Substitutions in a minibinder against an ATP-cone domain-containing protein

Target sequence: MTHVVKRARHKEEYDNRKVYASIYAACIAVSIHHREAELIANKVTEEINAWVSDKDELTSLGIFHVATEALERYNPDAAFIYKTHRDVS

Starting binder sequence: SINVFRELAEFFLDGIEQATDAEEYKKLLEKLRSLADEEMRNYGDKMSDRQKKALRKMASKFEEIIEERIREAEEQQ

All structures and binding changes described here were predicted by computation, and none was measured.

The first mutant changed Phe12 to Lys in the binder's first helix, where the ring had rested against target Tyr24. Its predicted binding fell far below that of the starting design. No reliable complex emerged, probably because a flexible, charged chain was a poor substitute for an aromatic partner to the tyrosine.

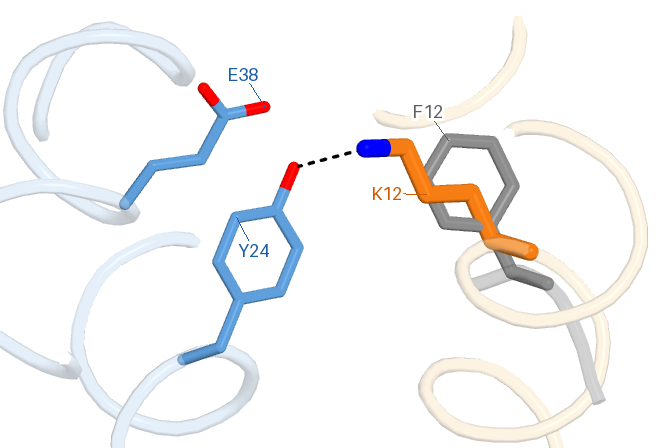
Phe12 to Lys near target Tyr24 and Glu38, with the old side chain gray, the new one orange and target residues blue. Here and below, any dashes link polar atoms that lie close in one sampled model; the text follows the consensus of the predictions, so the two can differ.

Lys57 to Gln, in the third helix, replaced a hydrogen-bond partner of target Ser31. In the model, binding was essentially unchanged. Glutamine made the same bond, suggesting that the positive charge was dispensable. The starting design was kept.

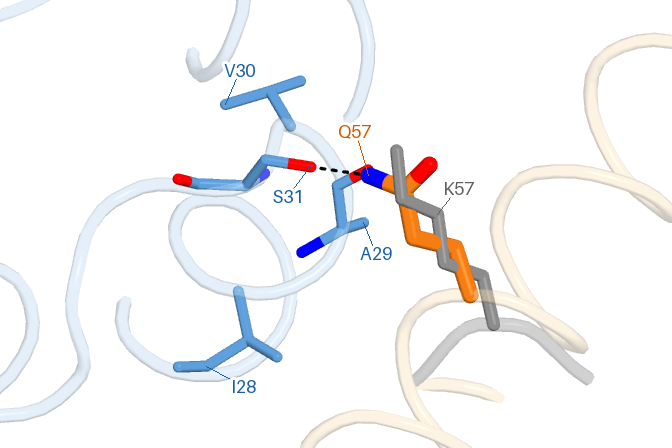
Lys57 to Gln beside target Ile28, Ala29, Val30 and Ser31.

Leu13 to Val shortened a first-helix side chain that touched target Tyr20, Ala21 and Tyr24. Predicted binding held about level, and the substitution was not adopted. Valine lost Ala21 but still reached both tyrosines, which may have been enough.

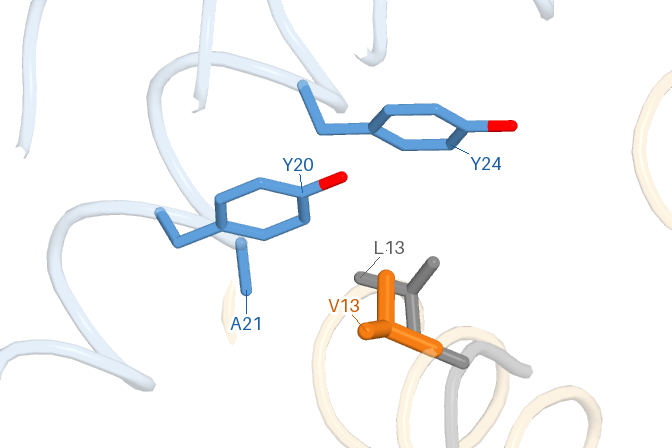
Leu13 to Val with target Tyr20, Ala21 and Tyr24.

Ala9 to Ile enlarged a first-helix residue lying against target Ala21 and Ala25. The computed verdict was greatly reduced binding, with no dependable pose. Alanines facing each other let helices approach closely, and a branched side chain probably did not fit the gap.

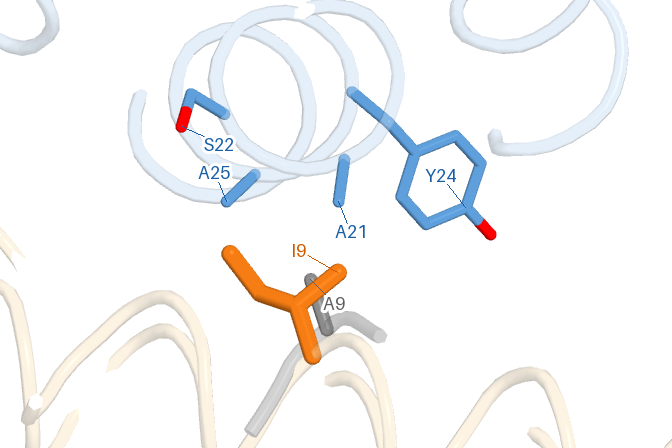
Ala9 to Ile facing target Ala21, Ser22, Tyr24 and Ala25.

Phe62 to Tyr added a hydroxyl to a third-helix ring that contacted target Tyr24 and Ile28. This mutant was predicted to outperform the starting design and became the best design so far. Tyrosine kept the same partners, while binder Arg6 gained target Ala21 and binder Met58 shifted from target Ile28 to Ala29. No hydrogen bond from the hydroxyl to the target appeared, so the benefit may have come from a small adjustment in fit.

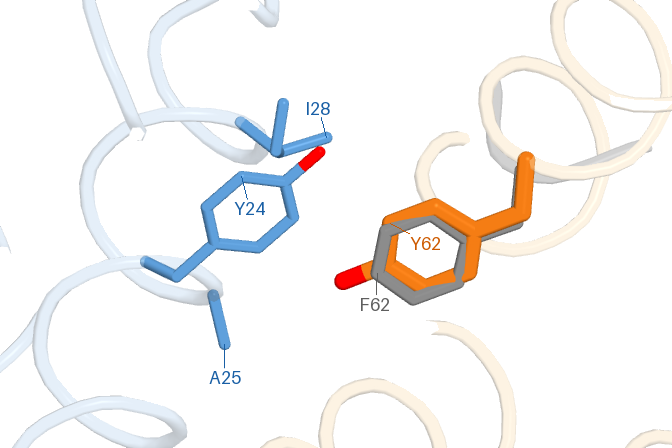
Phe62 to Tyr against target Tyr24, Ala25 and Ile28.

Arg50 to Leu, in the third helix, replaced a charged residue that only grazed target Phe80. Modelled binding was improved, and Leu50 was carried forward with Tyr62. Leucine settled against target Phe80 and Ile81, a greasy patch that probably suited it better than arginine. Binder Gln51 also regained a hydrogen bond to the backbone of target Thr84, and binder Lys57 and Met58 picked up target Ala29 and Ile28, respectively.

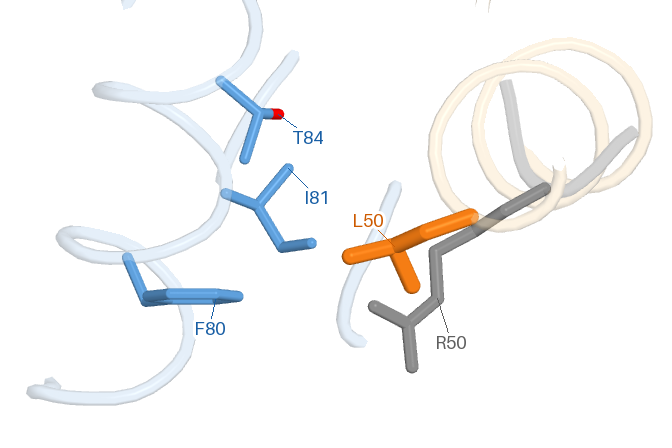
Arg50 to Leu near target Phe80, Ile81 and Thr84.

Tyr62 to Trp enlarged the binder ring lying against target Tyr24 and Ile28. Predicted binding worsened sharply, so tyrosine stayed. Tryptophan kept those partners and reached target Ala25, which binder Ala9 lost. The site had accepted phenylalanine and tyrosine, but the double ring may have crowded the closely spaced helices.

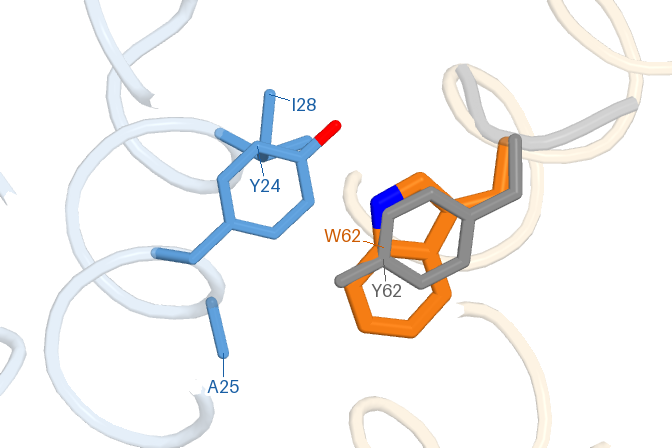
Tyr62 to Trp against target Tyr24, Ala25 and Ile28.

The next mutant combined Arg6 to His with Lys61 to Tyr. Arg6, in the first helix, had touched target Lys18 and Ala21, with its positive charge close to the lysine's, while Lys61 in the third helix had leaned on target Ile28. The computed verdict was much weaker binding than for the best design so far, and both were dropped. The model found no convincing complex. Either new ring might have fitted poorly, but their effects could not be separated.

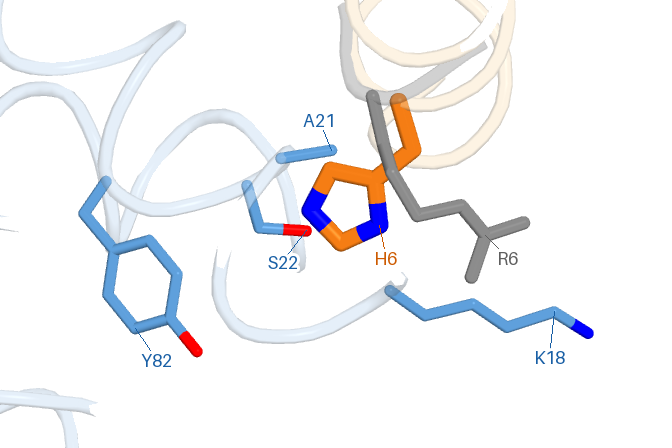
Arg6 to His, overlaid on the earlier design's pose, with target Lys18, Ala21, Ser22 and Tyr82.

Leu13 to Ile moved the branch point of the binder side chain touching target Tyr20, Ala21 and Tyr24. In the prediction, this mutant underperformed the best design so far and was set aside. Isoleucine kept those partners, while binder Leu50 lost target Phe80 and Ile81 and binder Lys57 gained a hydrogen bond to the backbone of target Ala29. Since the similarly branched valine had been tolerated earlier, neither branching nor the local contacts clearly explained the decline.

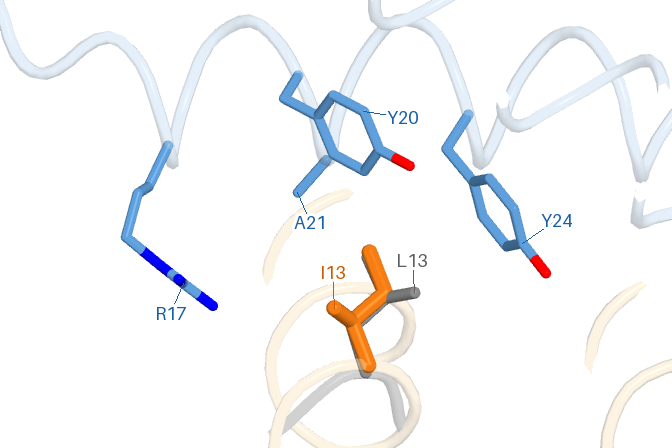
Leu13 to Ile with target Arg17, Tyr20, Ala21 and Tyr24.

Ala9 to Ile was then paired with Met58 to Gln. Binder Ala9 had faced target Ala21 and Ala25, and Met58 in the third helix had covered target Ala25, Ile28 and Ala29. Modelled binding was severely impaired, with no trustworthy pose, and neither was kept. Ile9 alone had done similar damage, so the result said little about glutamine.

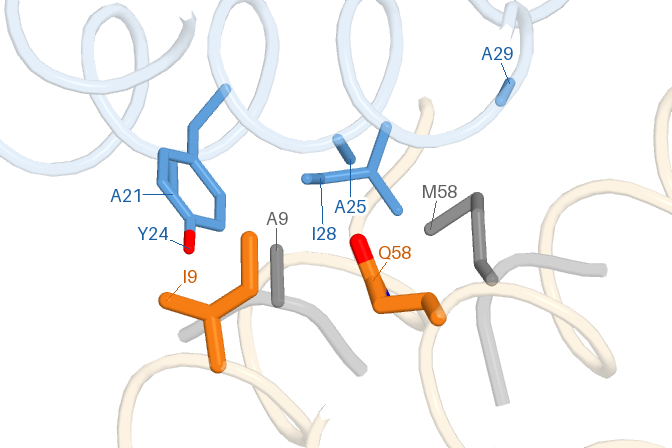
Met58 to Gln and Ala9 to Ile with target Ala21, Tyr24, Ala25, Ile28 and Ala29.

Phe5 to Thr removed a first-helix ring that lay against target His85. Predicted binding worsened, and phenylalanine was retained. Threonine still touched His85 and even formed a hydrogen bond with it, but this apparently did not make up for the loss of a broad nonpolar surface.

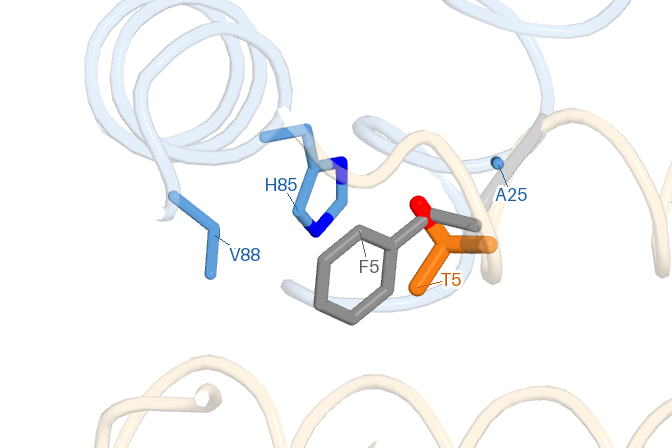
Phe5 to Thr near target Ala25, His85 and Val88.

Gln51 to Ser shortened the third-helix residue that hydrogen-bonded to the backbone of target Thr84. The model's verdict was roughly unchanged binding, so Gln51 stayed. Serine bonded to target His85 instead, perhaps an even trade. Binder Leu50 again lost target Phe80 and Ile81, suggesting that this loss alone need not carry a penalty.

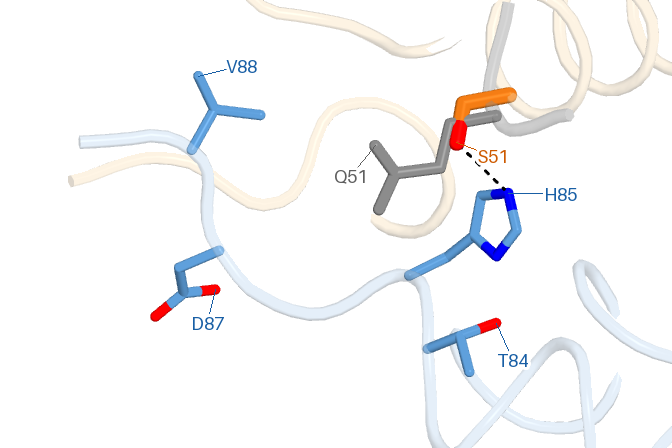
Gln51 to Ser near target Thr84, His85, Asp87 and Val88.

Arg6 to Phe put an uncharged ring in place of the binder arginine beside target Lys18 and Ala21. This mutant was predicted to bind far less well than the best design so far and was discarded. Phenylalanine touched only Lys18, binder Glu10 lost target Ala21, and binder Leu50 and Lys57 shifted as they had with Ile13. A rigid ring probably fitted badly enough to outweigh any relief from charge repulsion.

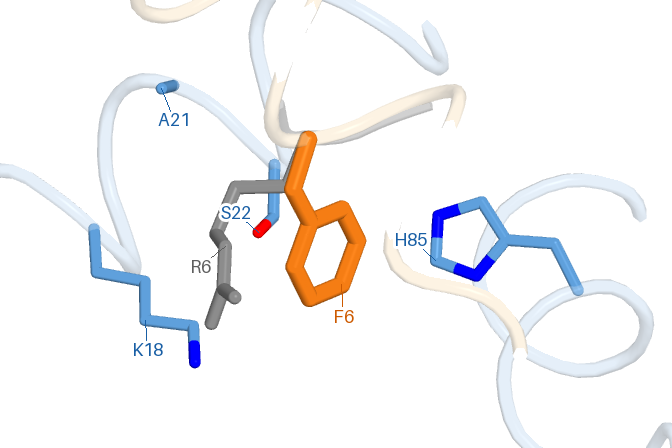
Arg6 to Phe near target Lys18, Ala21, Ser22 and His85.

Lys46 to His and Ile65 to Phe came together. Lys46 in the second helix had only brushed target Val88 and Ser89, and Ile65 in the third had contacted target His34. Computed binding was heavily impaired, with no credible complex, and both were rejected. The bulkier Phe65 might have crowded His34, but neither substitution was tested alone.

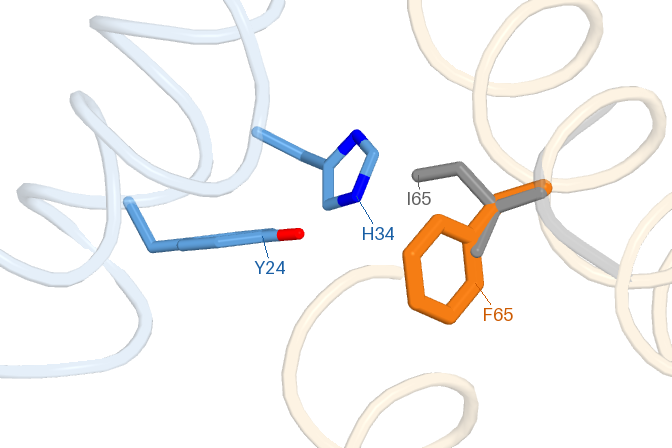
Ile65 to Phe, overlaid on the earlier design's pose, with target Tyr24 and His34.

Arg6 to Leu was combined with Met58 to Ala. Binder Arg6 had sat against target Ala21 and the like-charged Lys18, and binder Met58 had spanned target Ala25, Ile28 and Ala29. Predicted binding improved, and both were carried forward. Leu6 contacted target Lys18, Ala21 and Ser22, while Ala58 only skimmed Ile28. Binder Ala9 lost target Ala25, and binder Glu10 lost target Ala21. Leucine may have removed the repulsion without the awkward shape of a ring, and alanine may have eased the approach of the helices, but the credit belonged to the pair.

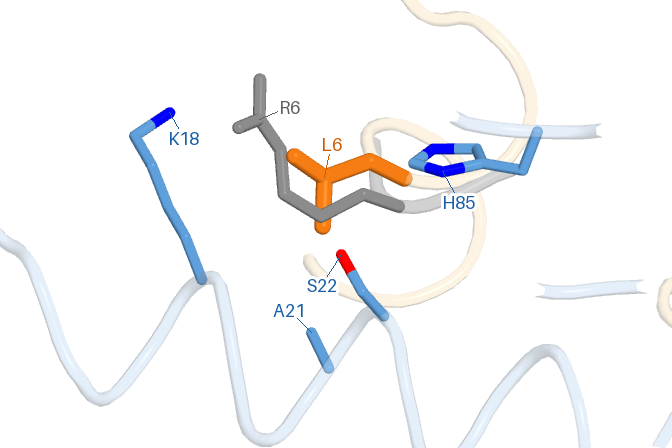
Arg6 to Leu near target Lys18, Ala21, Ser22 and His85.

Ala9 to Val and Leu13 to Phe enlarged neighboring first-helix residues, the former touching target Ala21 and the latter target Tyr20, Ala21 and Tyr24. The computed verdict was drastically reduced binding, and neither was kept. No reliable pose was found. Crowding by Val9 would agree with the Ile9 result, although Phe13 could also have contributed.

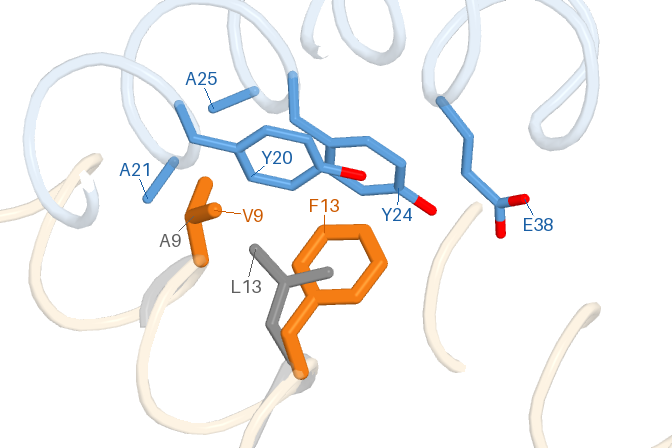
Leu13 to Phe and Ala9 to Val, overlaid on the earlier design's pose, with target Tyr20, Ala21, Tyr24, Ala25 and Glu38.

The best design overall carried Arg6 to Leu, Arg50 to Leu, Met58 to Ala and Phe62 to Tyr. It was predicted to bind far better than the starting design, with a confidently modelled interface.

Final binder sequence: SINVFLELAEFFLDGIEQATDAEEYKKLLEKLRSLADEEMRNYGDKMSDLQKKALRKAASKYEEIIEERIREAEEQQ

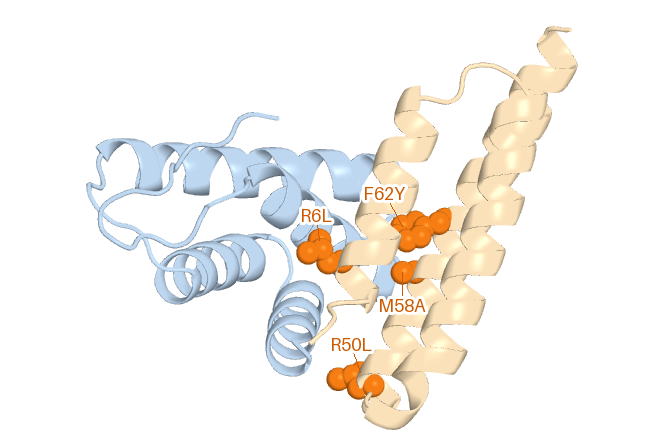
The final complex, with the target pale blue, the binder pale orange and the side chains that differ from the start as orange spheres.

Taken together, the predictions favored a close, largely nonpolar fit of the binder's first and third helices against the target stretch from Lys18 to Ala29 and the patch from Phe80 to His85. Target Tyr24 and Ile28 were best served by binder Phe12 and Tyr62, with Leu13 covering target Tyr20 and Ala21 and alanine at binder position 9 leaving room for close approach. Leucine suited binder position 50, against target Phe80 and Ile81. Binder position 5 favored phenylalanine, which in the final model reached target Ala25, Ala26, Ala29, Ile81 and His85. Leu6 beside target Lys18 was favored in combination with a small Ala58. Binder positions 51 and 57 each accepted another polar side chain that could hydrogen-bond to the target.

The predictions argued against added bulk at binder position 9, lysine at 12, isoleucine at 13, threonine at 5, phenylalanine at 6 and tryptophan at 62. The new rings at binder positions 13, 46, 61 and 65, like His6, appeared only in unfavorable pairs and remained suspect. Overall, the model favored side chains sized to the available space, and an extra contact or hydrogen bond did not guarantee better predicted binding.